Engineer: The target is a bacterial cyclophilin-like domain-containing protein: MIKDMQIDGTVLDVEWENNNTVKELKEELKQGEVTIQLSKYSDFEQVGELGKTYSSSDKRITAEAGDIMLYSGNKIVVFYGANTWEYTRIGKIKNLSKEEIKRLLSNSDVVLKIKME

The starting nanobody, numbered sequentially along its chain, is: EVQLLESGGGLVQAGDSLRLSCAASGRTSSIDAVGWFRQAPGKEREFVAAIHLYYGNTYYADSVKGRFTISRDNAKNTVYLQMNSLKPEDTAIYYCAAVTYLPGRDPSAAGLYDYWGQGTQVTVSS

Structure prediction before any mutation:
Amino acid sequence: MIKDMQIDGTVLDVEWENNNTVKELKEELKQGEVTIQLSKYSDFEQVGELGKTYSSSDKRITAEAGDIMLYSGNKIVVFYGANTWEYTRIGKIKNLSKEEIKRLLSNSDVVLKIKME
Amino acid sequence: EVQLLESGGGLVQAGDSLRLSCAASGRTSSIDAVGWFRQAPGKEREFVAAIHLYYGNTYYADSVKGRFTISRDNAKNTVYLQMNSLKPEDTAIYYCAAVTYLPGRDPSAAGLYDYWGQGTQVTVSS
Repeated sequence: MIKDMQIDGTVLDVEWENNNTVKELKEELKQGEVTIQLSKYSDFEQVGELGKTYSSSDKRITAEAGDIMLYSGNKIVVFYGANTWEYTRIGKIKNLSKEEIKRLLSNSDVVLKIKME
Repeated sequence: EVQLLESGGGLVQAGDSLRLSCAASGRTSSIDAVGWFRQAPGKEREFVAAIHLYYGNTYYADSVKGRFTISRDNAKNTVYLQMNSLKPEDTAIYYCAAVTYLPGRDPSAAGLYDYWGQGTQVTVSS
């Protein structure tokens, strides 16, 4: 079970999707913590490279603040605004409001850490 | 780093067809989309067509819709521009360009593209 996600030291409570993308991510996390440098893109998301291609089940989805998505099989995207595109869901942030998510993600590039405990 | 090499340009007559190729090398797995732009003497560079390499979406300038087709061969890291029914106004240097992240955005702005080829001349005589 993925137990801990942090963005710049802020601990996130994430509702993880039940799909092959998340299963493969869990297998990667058994080998250790994953740290991903994210970059702001436009005014709605932070995006980072996963370093490998994950299985995807892309669907046309309007992503919203707090959504965590797989893009093109190889990028993780954390939303603080909205975009409609072909994504595979990874999860959704549950412990922050949309305003708190925007404050966390909209000012500067952030670092994502994910681990299992 | 990504390098792009265009080929297939030349001199043809109005009504003819020509196929351009854009071969990518280097860190090609990072490329999200490839676009074609063209520049005629004394004019600004203009968008022609683009394709998203993973999703397959294609985009065309109005002036080329129905005549030009963009396609990809991901195994060869190559993008093609099939140009049919060529007109003298299609005369230009054609550039391919690549961008590493284009999440559902209109690919027509040249400023979105990170890497550019050297260009290949297409000349269409009457």

Analyst: All structures and binding outcomes here are computational predictions, and none comes from an assay.

Engineer: What does Y101N in the binder's CDR3 do?

Analyst: Predicted binding is much weaker. Y101 packs against target Y41, E45, V47, Y71 and K75 and hydrogen-bonds to E45. Asparagine is probably too small to span that surface, and the variant has no reliable pose. The starting design remains the template.

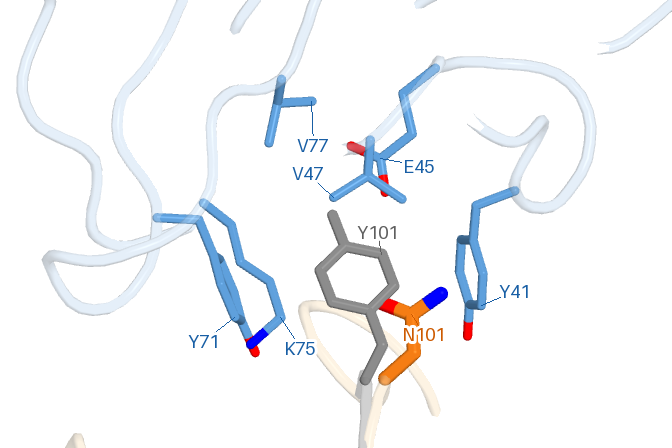
Y101N laid onto the template's pose near target Y41, E45 and Y71, with the old side chain gray, the new one orange and target residues blue. Here and below, any dashes link polar atoms that lie close in one sampled model; a bond that most other predictions lack is treated as absent in the text.

Engineer: And D32L, in CDR1?

Analyst: It is expected to reduce affinity sharply. D32 rests against target Y71 and hydrogen-bonds to it. Leucine's side chain cannot make that bond, which may be why no dependable pose emerges. D32 stays.

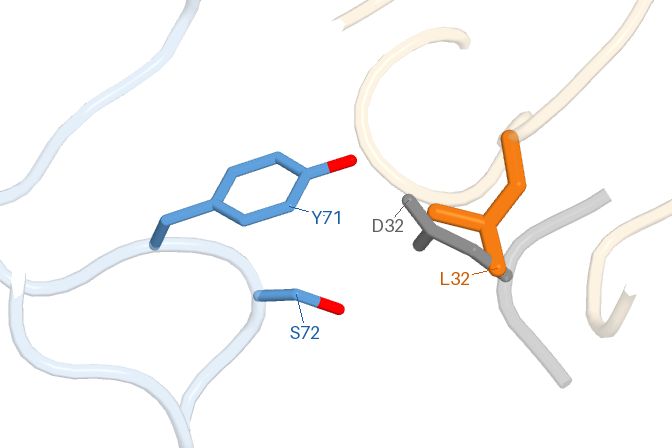
D32L beside target Y71 and S72.

Engineer: How does H52R in CDR2 fare?

Analyst: It is predicted to strengthen binding greatly, and becomes the template. Histidine hydrogen-bonds to target Y71, whereas arginine packs against target W85. Its long, positively charged side chain plausibly suits that aromatic ring. The binder's S30 also gains a backbone hydrogen bond to target K75.

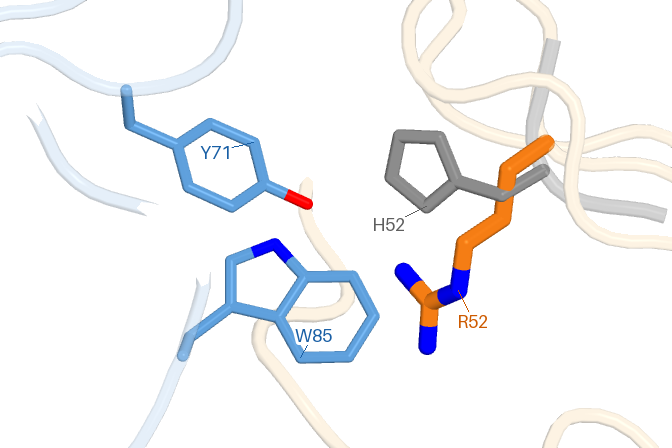
H52R with target Y71 and W85.

Engineer: What about Y55G, also in CDR2?

Analyst: This variant is predicted to bind far more weakly, so it is dropped. Y55 lies against target Y71, S72, W85 and E86 and hydrogen-bonds to the backbones of S72 and E86. Glycine, with no side chain to replace those interactions, makes no lasting contact. The binder's R105 also loses a hydrogen bond to target Y41.

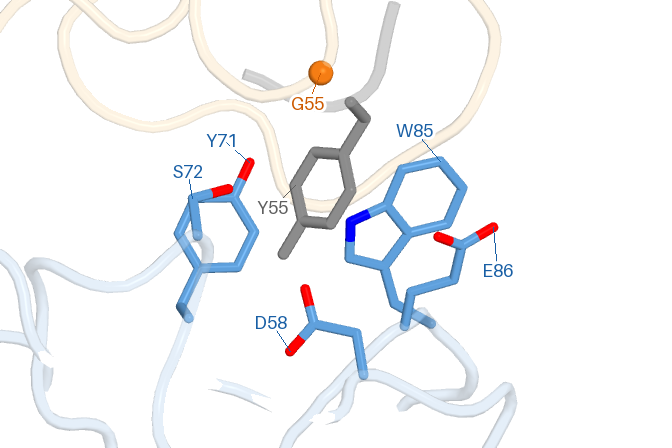
Y55G near target Y71, S72, W85 and E86.

Engineer: Suppose we combine R52V/Y55T.

Analyst: The pair is predicted to impair binding severely. V52 gives up the packing on target W85 and only grazes Y71, while T55 just brushes E86. The binder's P103 gains packing on W85, but its S30, T100 and Y101 lose contacts with target K75. Both new side chains may be too short, though their effects cannot be separated. The template is unchanged.

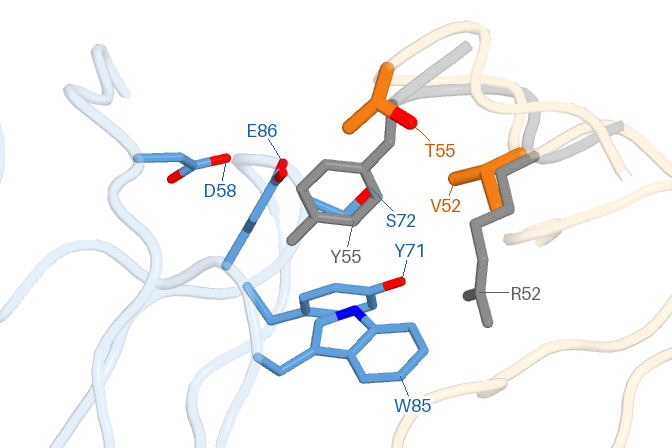
R52V/Y55T near target Y71, W85 and E86.

Engineer: What happens with Y59M in CDR2?

Analyst: Predicted binding is much weaker, so Y59 stays. The tyrosine only skims target W85, and methionine holds no steady contact. Yet the pose shifts: the binder's Y54 loses target G73, and Y55 loses its packing on W85 and its bond to the E86 backbone. Y59 may help position the loop, since its own contact hardly explains the loss.

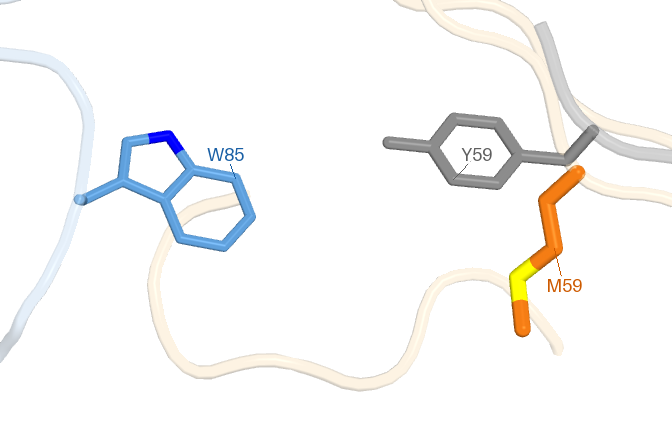
Y59M beside target W85.

Engineer: And Y55I?

Analyst: It is predicted to weaken binding, though less than glycine there, and is set aside. Isoleucine exchanges tyrosine's broad packing and two hydrogen bonds for a glancing touch on target W85. Hydrophobic bulk alone seems insufficient here.

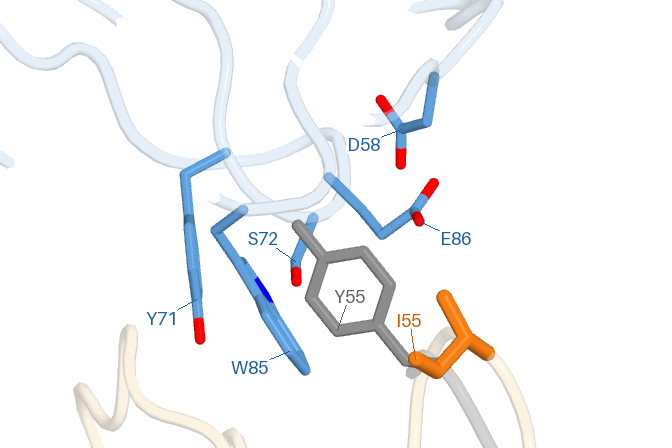
Y55I near target Y71, S72, W85 and E86.

Engineer: What does R105G in CDR3 do?

Analyst: Predicted binding is about the same. R105 packs against target Y41 and hydrogen-bonds to it, while glycine makes no persistent contact, so those interactions apparently add little overall. With nothing gained, the template keeps R105.

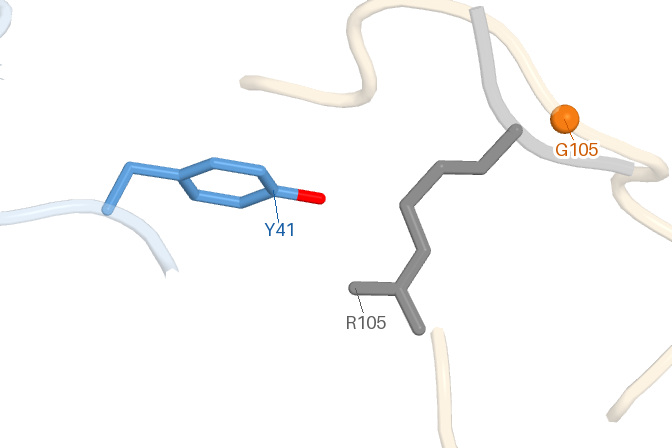
R105G next to target Y41.

Engineer: How about P103G, in the same loop?

Analyst: It is expected to enhance affinity. Proline packs against target Y41 and Y71, whereas glycine forms a backbone hydrogen bond to Y71. Glycine's flexibility and free backbone NH may let the loop settle more favorably, even though the binder's R105 loses its bond to Y41. The template now carries H52R/P103G.

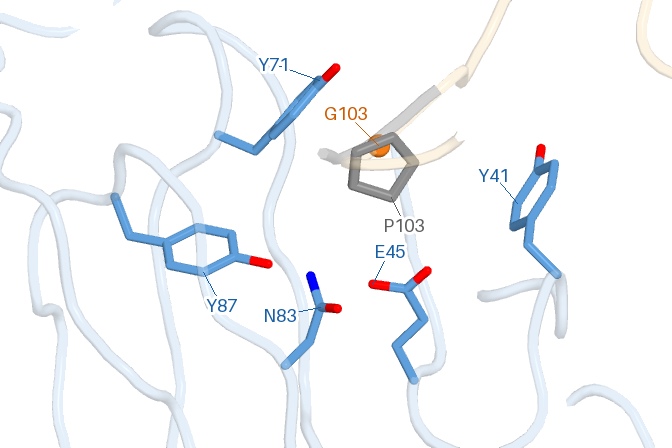
P103G with target Y41 and Y71.

Engineer: What is the effect of Y101F?

Analyst: It is predicted to impair binding heavily, and Y101 stays. Phenylalanine keeps the ring but lacks the hydroxyl that bonds to target E45, and no trustworthy pose is found. Taken with Y101N, this suggests the site needs both the ring and its polar tip.

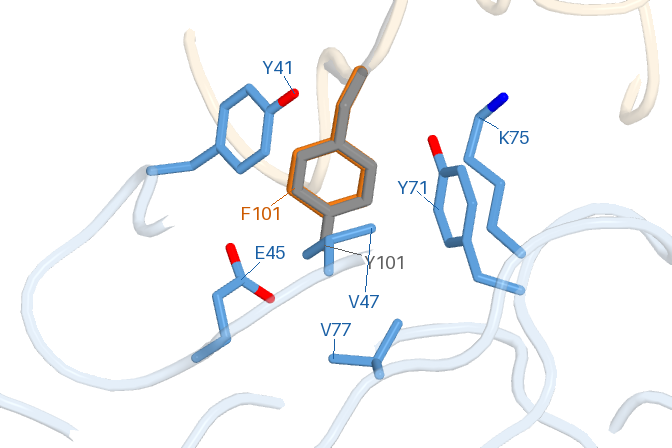
Y101F laid onto the template's pose, with target Y41, E45, V47 and Y71.

Engineer: And T100V/L102F, on either side of that tyrosine?

Analyst: This variant is predicted to bind much more weakly and is discarded. V100 keeps threonine's backbone hydrogen bond to target K75. L102 grazes target Y71, and F102 only grazes Y71 and W85. The binder's R52 even gains a salt bridge to target E86. The contacts don't explain the loss, and neither mutation can be singled out.

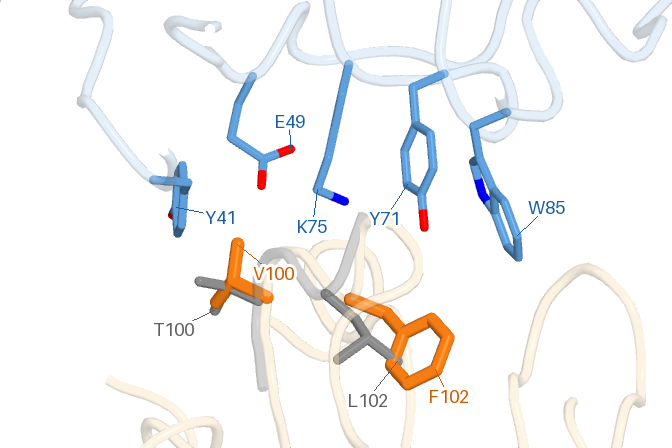
T100V/L102F near target Y71, K75 and W85.

Engineer: What about Y101N/G103S?

Analyst: The combination is expected to reduce affinity greatly. The template's Y101 contacts and G103's bond to target Y71 give way to an uncertain pose. Y101N alone does similar harm in the starting design, so this says little about serine. Neither is kept.

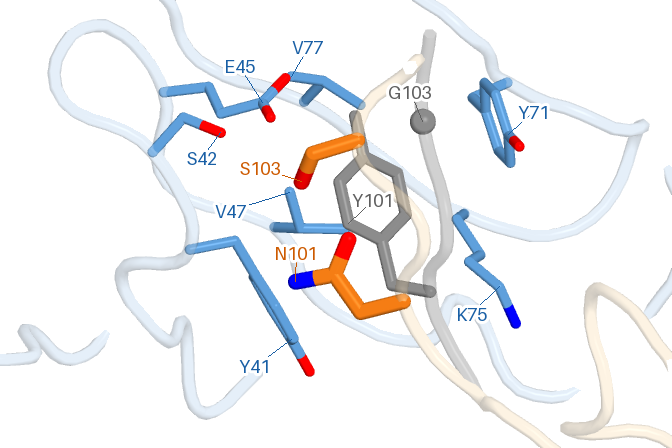
Y101N/G103S laid onto the template's pose, with target Y41, E45 and Y71.

Engineer: How does R52L/Y101T do?

Analyst: Predicted binding is far weaker, with no credible pose, so the template stands. In it, R52 both packs against target W85 and hydrogen-bonds to Y71, a bond leucine cannot offer. Threonine has a hydroxyl but probably lacks the reach to bring it to target E45. Either mutation could contribute.

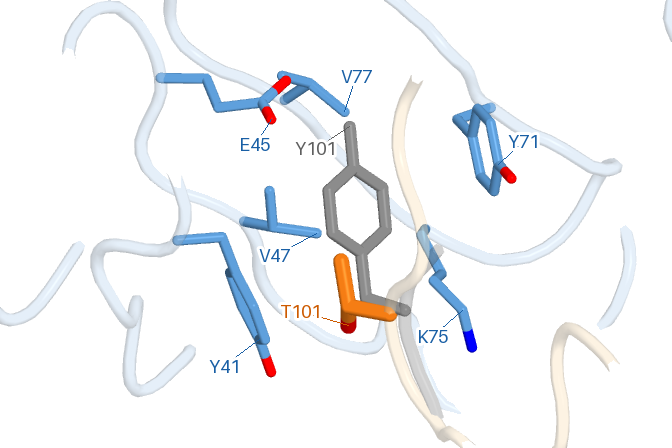
Y101T laid onto the template's pose, with target Y41, E45, V47 and Y71.

Engineer: And Y54Q/T100Q, across CDR2 and CDR3?

Analyst: Together they are predicted to weaken binding markedly, and neither carries forward. Y54 hydrogen-bonds to target S56 and D58 and packs against S72 and G73, while T100 bonds to target K75 through its backbone. The variant has no well-defined pose. Losing the ring is a plausible cause, but the two mutations are not isolated.

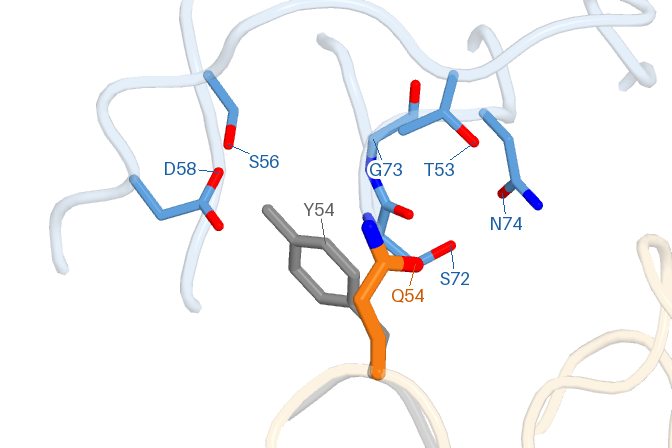
Y54Q laid onto the template's pose, with target S56, D58, S72 and G73.

Engineer: What does Y55K/T100I do?

Analyst: It is predicted to improve binding and becomes the template. Lysine trades tyrosine's packing and backbone bonds for salt bridges to target D58 and E86, and also packs against D58. A long, positive side chain suits that acidic pair, perhaps supplying the polar contacts that glycine, threonine and isoleucine do not. I100 retains the backbone bond to target K75. The gain belongs to the pair, since neither mutation appears alone.

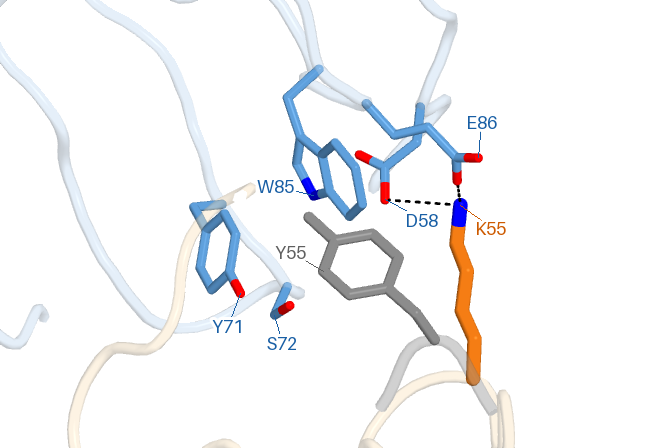
Y55K with target D58, W85 and E86.

Engineer: Which design is best overall?

Analyst: H52R/Y55K/T100I/P103G, which has a confidently modelled interface and is predicted to bind far more tightly than the start. Its sequence is: EVQLLESGGGLVQAGDSLRLSCAASGRTSSIDAVGWFRQAPGKEREFVAAIRLYKGNTYYADSVKGRFTISRDNAKNTVYLQMNSLKPEDTAIYYCAAVIYLGGRDPSAAGLYDYWGQGTQVTVSS

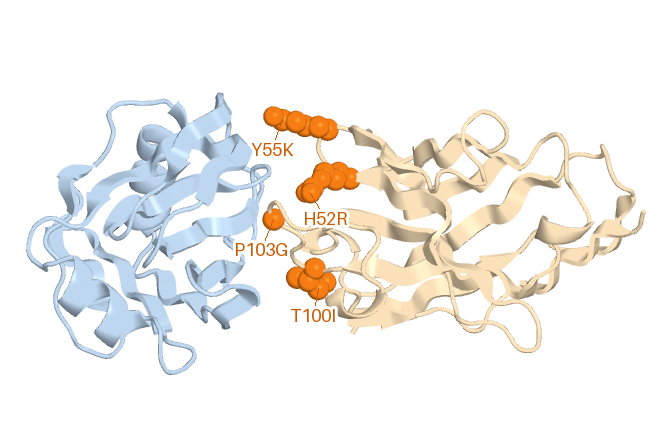
The final complex, with the target pale blue, the binder pale orange and the side chains that differ from the start as orange spheres.

Engineer: So what does this target want from a binder?

Analyst: The predictions favor surrounding target Y71 with hydrogen bonds, from the binder's D32, R52 and the backbone of G103. They favor tyrosine at binder position 101, with its ring packed among Y41, V47, Y71 and K75 and its hydroxyl reaching E45. In CDR2, they favor arginine at 52 against target W85, and at 55 a long side chain with polar contacts: tyrosine or, alongside I100, lysine bridging target D58 and E86. Y59 is worth keeping despite its slight contact, and probably Y54 too. Positions 30 and 100 hold target K75 through their backbones, while R105 looks dispensable.

The changes to avoid are replacing Y101, even with phenylalanine, putting leucine at 32, and placing short or purely hydrophobic residues at 55.